# Nanobody mutations at the interface with a DUF1905 domain-containing protein

Target, a DUF1905 domain-containing protein: MAAGDVVRPGLGGEPVGLEFSGEVFEWRGPAPFYFVTVPQEESRLIKSVSSLLTYGWGVIPVRVRIGKTEWKTSLFPKDGLYLLPLKDKVREAESLGEGDTVMVRLEFP

Starting nanobody and initial template, numbered sequentially: QLQLVESGGGLVQAGGSMRLSCAASRNVYFIMMGWHRQAPGKQRELVAKIFLGTPPQADSVKGRFTISRDNTKNTVYLQMNSLKVEDTAVYYCAALSLDYDKEYWGQGTQVTVSS

Predicted structure:
């Protein structure tokens, strides 16, 4: 599937999707949290249509699939790119840790 | 539950500076925090936001406003410089959970910029 550039969210009921490969990394704060960075090309595409996708705040709602796990979350803008948060349940279900490479599928509502 | 309380508003002359504070009732490190404002007769608009660590270079309101955070005090700040009469508004602190399922809003603080 082409990277979402021909289908918009909400049109005709078909999902708009992107796929990419990314590395899981830890962000250390008061407790560790994990993310995957959306690569620059995909982030640029998302940003180009973000006014159609965002709730405001610049945060982009998404349905995500990694492996066999699918869940809803949001992409958070950071440093010109987007970050995809990985909840503990997802990481445990897919046995993911820092440094692992994952194939991510995004669908935009 | 998260409670947000703004402070630091008031009257300031054009060209002046003011710092707003937003105290959170709990840790907000993994919560997107932001400042919104609503001028009379206008829609509420996002002014600045911060998520994880120090924000990138301030570019809100043509570079005049800077958001920052002190995680040890659960407090977010909005530094407003070179204030103009058009910046007169009620300023709201807001938070968005990482799951994007809840927004939290403060009561607002009035900022009035006089010429």
């Amino acid at each position: 599937m082409a990277a979402g550039d021909v289908v918009r969210p909400g049109l005709g009921g078909e999902p708009v999707g992107l796929e990419f490969s990314g590395e899981v990394f830890e962000w250390r704060g008061p407790a560790p949290f994990y993310f995957v960075t959306v690569p620059q090309e995909e982030s640029r595409l998302i940003k180009s249509v973000s006014s159609l996708l965002t709730y405001g705040w610049g945060v982009i709602p998404v349905r995500v699939r990694i492996g066999k796990t699918e869940w809803k979350t949001s992409l958070f803008p950071k440093d010109g790119l987007y970050l995809l948060p990985l909840k503990d349940k997802v990481r445990e279900a897919e046995s993911l840790g820092e440094g692992d490479t994952v194939m991510v599928r995004l669908e935009f509502p | 539950q998260l409670q947000l309380v703004e402070s630091g508003g008031g009257l300031v002359q054009a060209g002046g500076s003011m710092r707003l504070s937003c105290a959170a009732s709990r840790n907000v490190y993994f919560i997107m925090m932001g400042w919104h404002r609503q001028a009379p007769g206008k829609q509420r608009e996002l002014v600045a936001k911060i998520f994880l660590g120090t924000p990138p270079q301030a570019d809100s309101v043509k570079g005049r406003f800077t958001i920052s955070r002190d995680n040890t005090k659960n407090t977010v700040y909005l530094q407003m410089n070179s204030l103009k009469v058009e910046d007169t508004a009620v300023y709201y602190c807001a938070a968005l959970s990482l799951d994007y399922d809840k927004e939290y809003w403060g009561q607002g603080t009035q900022v009035t910029v006089s010429s």

All structures and binding effects were predicted by computation, and none was measured.

## Contacts with target W57 and F76

K49L/L96N was predicted to be detrimental to binding relative to the template. Both original side chains lay against target W57, and binder K49 also hydrogen-bonded to its backbone, which a leucine side chain cannot do. The mutant could not be placed reliably, leaving the cause uncertain.

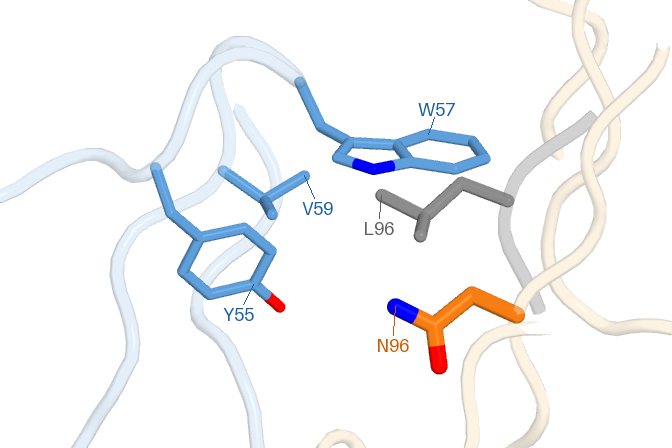
L96N near target Y55, W57 and V59, with the old side chain gray, the new one orange and target residues blue. Here and below, any dashes link polar atoms that lie close in one sampled model; the discussion ignores those that don't recur across predictions.

Computationally, the binder carrying F51D/A94Y bound less favorably than the template. Binder F51 had rested on target F35 and F76, and binder A94 on target W57. No dependable complex emerged, but a charge among aromatic rings and crowding beside the tryptophan were both plausible costs.

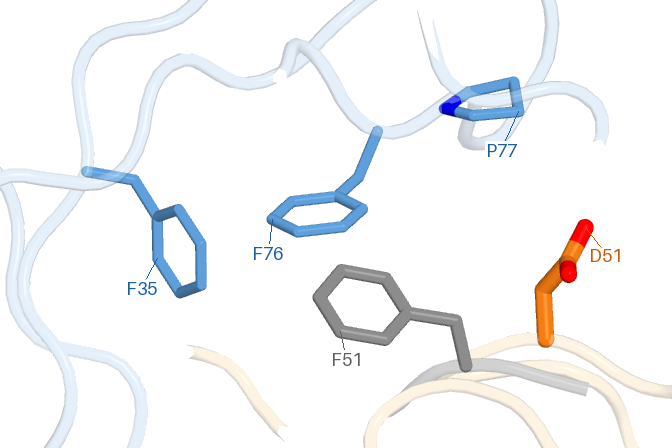
F51D beside target F35, F76 and P77.

With F51L/L98K, the binder was expected to underperform the template. The mutations removed the ring facing target F35 and F76 and put a charge where binder L98 had met target F33, F76 and P85. Either could have disturbed this nonpolar patch, although the new arrangement was unresolved.

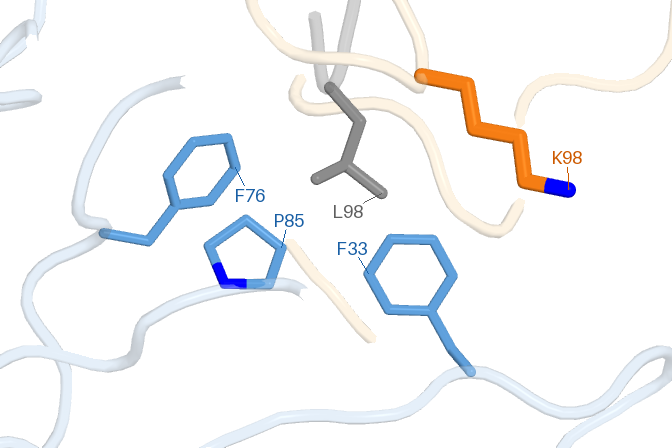
L98K beside target F33, F76 and P85.

G34T was likely detrimental to binding relative to the template. Binder G34 only grazed target W57, and the mutant had no reliable placement. Glycine may have left room for the indole ring that a branched side chain would occupy.

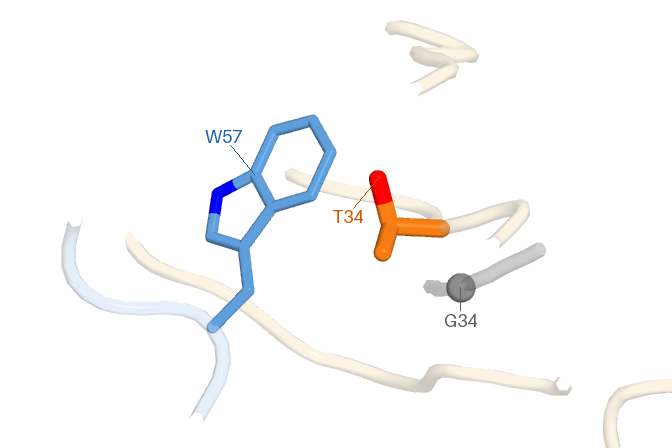
G34T beside target W57.

The F51M/L98H design bound comparably to the template in the calculations and was not retained. Binder M51 kept only the contact with target F76, and binder H98 only that with target F33, while binder L52 lost target F35. New contacts from binder Y29 to target A31 and binder I31 to target F76 may have compensated.

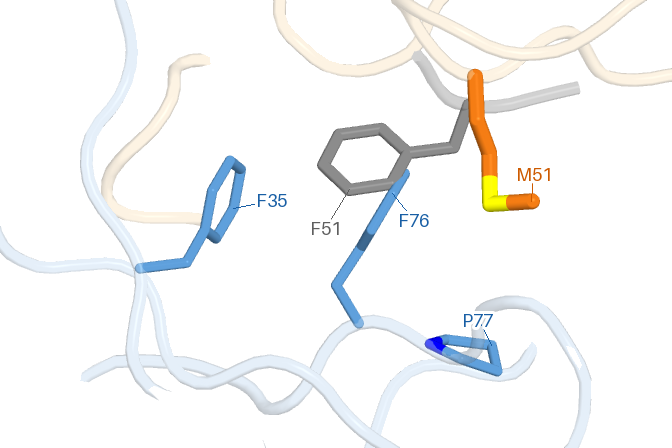
F51M beside target F35, F76 and P77.

## CDR1 and CDR2 around target W27

With G53D/T54I, the binder was predicted to outbind the template by a large margin, and this design became the template. Binder T54 had scarcely reached target K78, whereas I54 nestled against target W27 and K78. Binder D53 only skimmed target W27, G29 and P30.

CDR3 contacts also changed. Binder L98 gained backbone hydrogen bonds to target S74 but left target F33, binder D99 met target K72, and binder L96 left target V59. Better nonpolar burial by isoleucine was a reasonable explanation, but neither mutation was tested alone.

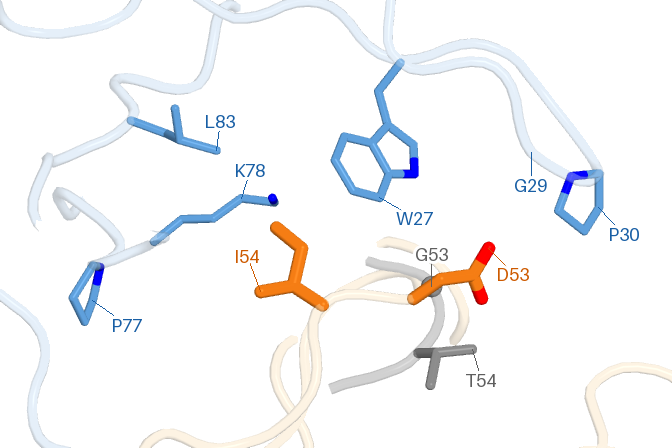
G53D/T54I near target W27, G29, P30 and K78, with the old binder laid onto the new pose.

L52I/D53I was predicted to be detrimental relative to the new template. Binder L52 had contacted target W27, F33 and F35, and I52 kept only the first. Binder I53 gained contacts with target W27, F35 and L83, so added hydrophobic contact there apparently did not offset the loss of leucine, aspartate or both.

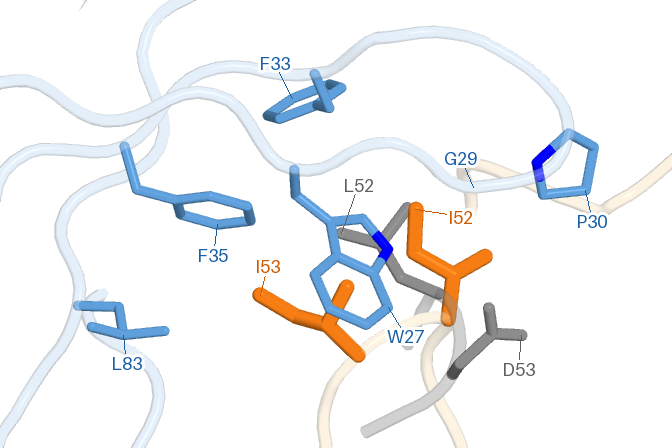
L52I/D53I among target W27, F33, F35 and L83.

Computationally, the Y29F binder bound far less favorably than the template. The ring stayed on target P30 and also reached target G29, and the backbone of binder L98 gained a hydrogen bond to target T73. However, binder F51 lost target F35, and binder D101 lost its salt bridge to target K72. The tyrosine hydroxyl had no identified target partner in this template, so local contacts did not explain so large an effect.

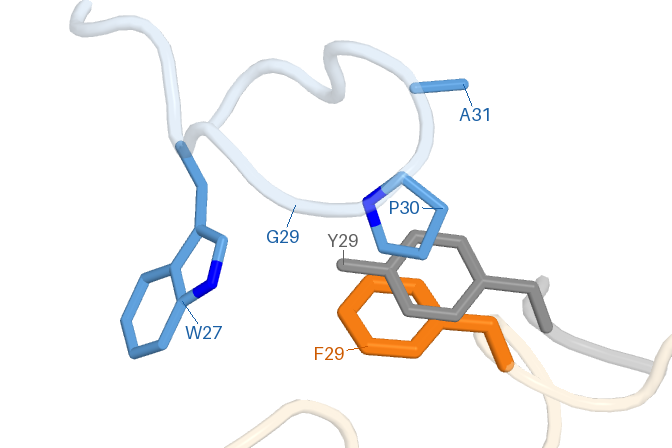
Y29F beside target W27, G29, P30 and A31.

## CDR3 and CDR2 along the aromatic surface

With E103L, the binder was expected to fall far short of the template. Binder E103 had hydrogen-bonded to target W57, a role unavailable to a leucine side chain. The complex became uncertain, suggesting that this tryptophan needed a polar partner as well as nonpolar neighbors.

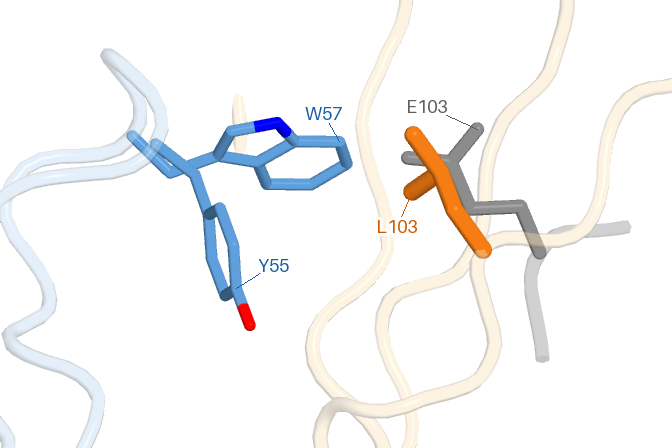
E103L beside target Y55 and W57.

D99L was likely detrimental to binding relative to the template. Binder D99 had lain against target K72, while L99 met target W27, F33 and F76 in a different binding orientation. These hydrophobic contacts therefore belonged to a rearranged interface and did not simply add to the existing one.

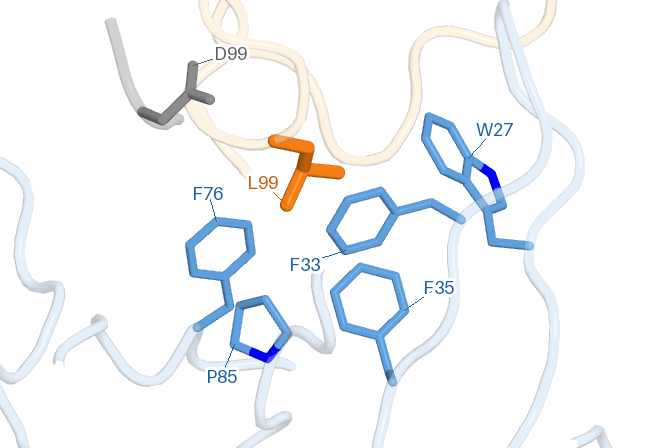
D99L near target W27, F33 and F76, with the old binder laid onto the new pose.

In the model, the L52N/L96G binder bound much less favorably than the template. Binder L52 had covered target W27, F33 and F35, and binder L96 had flanked target W57. A polar amide and a glycine probably weakened both hydrophobic patches, though no trustworthy structure confirmed this.

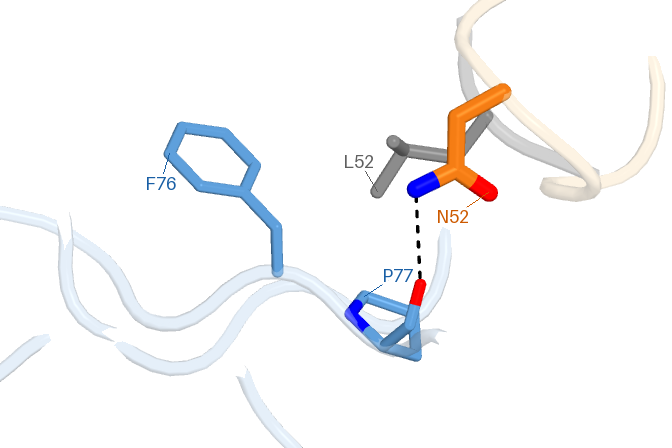
L52N near target F76 and P77, with the old binder laid onto the new pose.

With I54Y/A95Y, the binder was predicted to underperform the template severely. Binder I54 had fitted against target W27 and K78, and binder A95 had just brushed target W57. Either tyrosine may have been too bulky, but their positions could not be established.

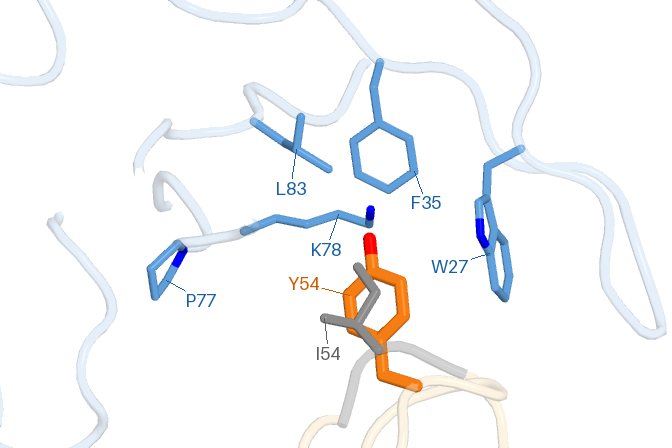
I54Y among target W27, F35, P77, K78 and L83.

## The surface from target F33 to D88

F30R was predicted to benefit binding relative to the template and was carried forward. Binder F30 had touched target A31 and F33. Arginine preserved the latter contact, hydrogen-bonded to the backbone of target P32 and formed a salt bridge with target D88. Binder I54 also gained target F35. Arginine seemed to suit this site because its long side chain could lie along a ring while its charged tip reached polar partners.

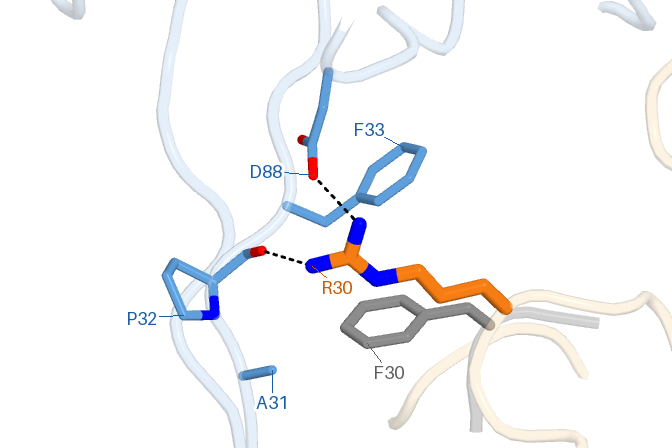
F30R beside target A31, P32, F33 and D88.

Computationally, the M32V/D99F design bound more favorably than the template and replaced it. Binder V32 retained target W57 and F76 but gave up target V59. Binder F99 exchanged aspartate's contact with target K72 for a broad site formed by target F33, T73, P85, L86 and K87.

The backbone of binder L98 traded a hydrogen bond to target S74 for one to target T73, while binder I54 and Y100 lost target F35 and P61, respectively. Burial of the new ring plausibly outweighed these losses, although the share due to valine was not isolated.

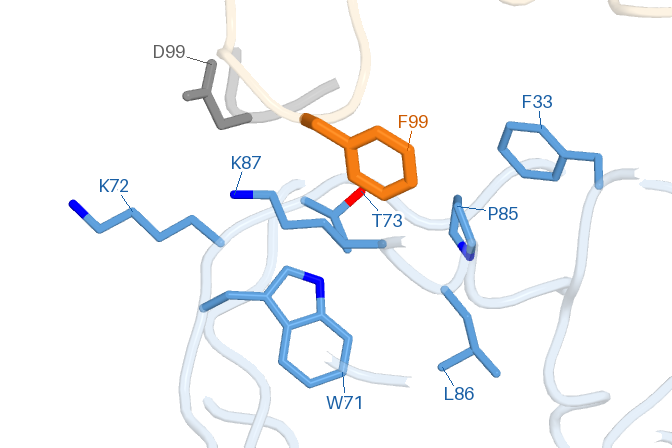
D99F among target F33, K72, T73, P85, L86 and K87.

## The surroundings of target W57 and the CDR2 patch

With G34W/F51W, the binder was expected to trail the template by a wide margin. Binder G34 had bordered target W57, and binder F51 had sat against target F33, F35 and F76. No credible binding mode was found, perhaps because one or both sites lacked space for an indole.

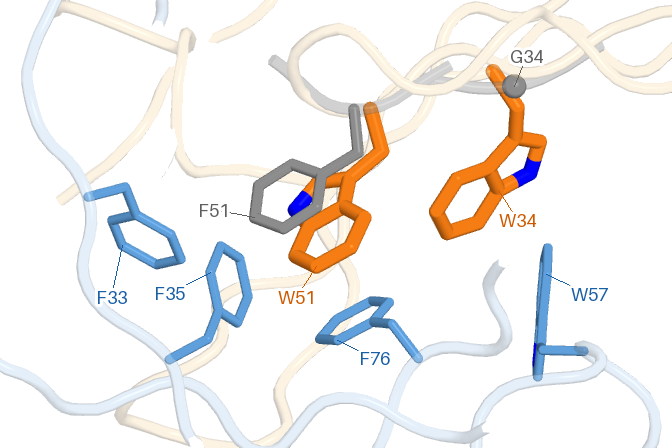
G34W/F51W near target F33, F35, W57 and F76.

V32I/L96N was likely detrimental to binding relative to the template. Binder I32 kept valine's contacts with target W57 and F76, and binder N96 stayed against target W57 while adding a hydrogen bond to target Y55. The contacts alone did not explain the decline, though stripping water from the amide may have cost more than its bond returned.

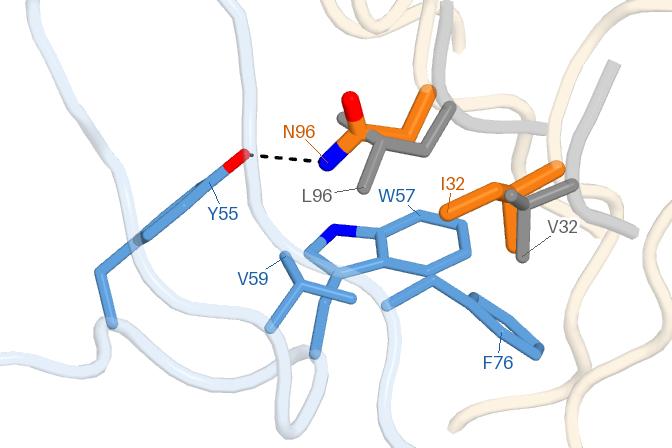
V32I/L96N near target Y55, W57, V59 and F76.

The D53A/A94F binder was computed to bind far less favorably than the template. Binder D53 hydrogen-bonded to target W27 in this template, and binder A94 abutted target W57. The mutant's placement was unreliable, and either the lost carboxylate or the added bulk could have been responsible. Crowding would also fit the earlier design containing A94Y.

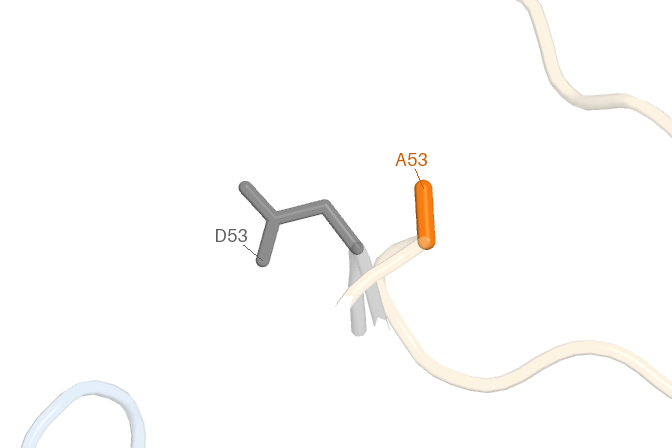
D53A with the old binder laid onto the new pose and no target residue close enough to be drawn.

## CDR3 against target T73 and P85 to K87

With Y29G/F99D, the binder was predicted to underperform the template greatly. Binder G29 kept only a trace of tyrosine's contact with target P30, and binder D99 merely skirted the site that phenylalanine had filled. Binder K49 lost a contact with target F76, binder I54 left target K78, and binder L98 lost its backbone bond to target T73. Removing both rings appeared to loosen the wider interface.

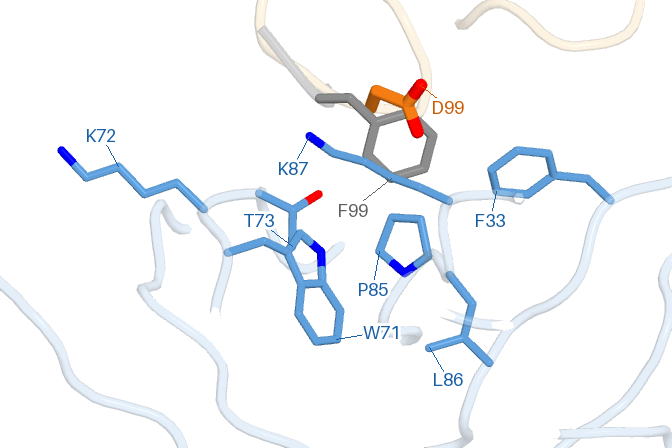
F99D among target F33, K72, T73, P85 and K87.

F99H was likely neutral for binding relative to the template, which was kept. Histidine lost target F33 but remained against target P85, L86 and K87 and hydrogen-bonded to target T73. Binder R30 and L98 gained target A31 and V59, respectively. A flat ring may thus have mattered more than hydrophobicity at binder position 99, although leucine was tried only on an earlier template.

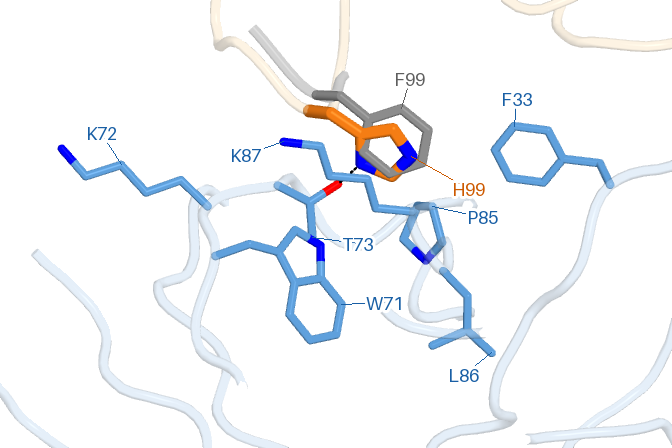
F99H among target F33, T73, P85, L86 and K87.

## The complete interface

The best design carried F30R/M32V/G53D/T54I/D99F and was predicted to bind far better than the starting nanobody.

Its sequence: QLQLVESGGGLVQAGGSMRLSCAASRNVYRIVMGWHRQAPGKQRELVAKIFLDIPPQADSVKGRFTISRDNTKNTVYLQMNSLKVEDTAVYYCAALSLFYDKEYWGQGTQVTVSS

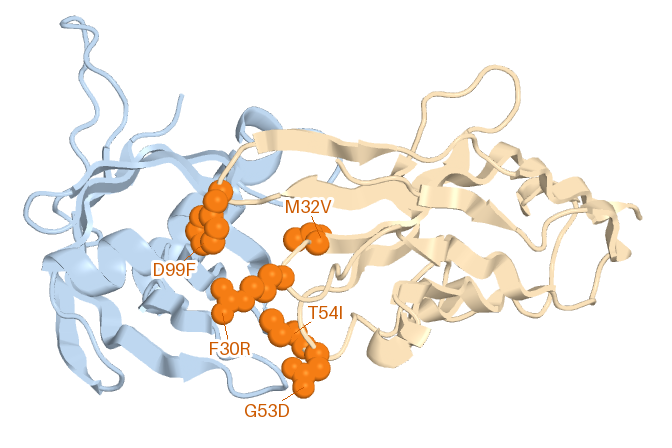
The whole final complex, with the target pale blue, the binder pale orange and side chains that differ from the start as orange spheres.

The predictions favored a binder that enclosed target W57 with nonpolar V32 and L96, framework H36 and L46, and hydrogen bonds from K49 and E103, while keeping G34, A94 and A95 small. Across target W27, F33, F35 and F76, they favored hydrophobic binder F51, L52 and I54 beside a hydrogen-bonding D53. They also preferred tyrosine at binder position 29 against target P30, arginine at position 30 reaching target D88, and phenylalanine or histidine at position 99 against target T73 and P85 to K87.

The clearest mutations to avoid, each modelled alone, were Y29F, G34T, D99L and E103L. The predictions also disfavored designs with large rings at binder positions 54, 94 or 95, aspartate or tryptophan at 51, lysine at 98, or replacements for L52 and L96. That evidence came from paired mutations and was less certain for any single position.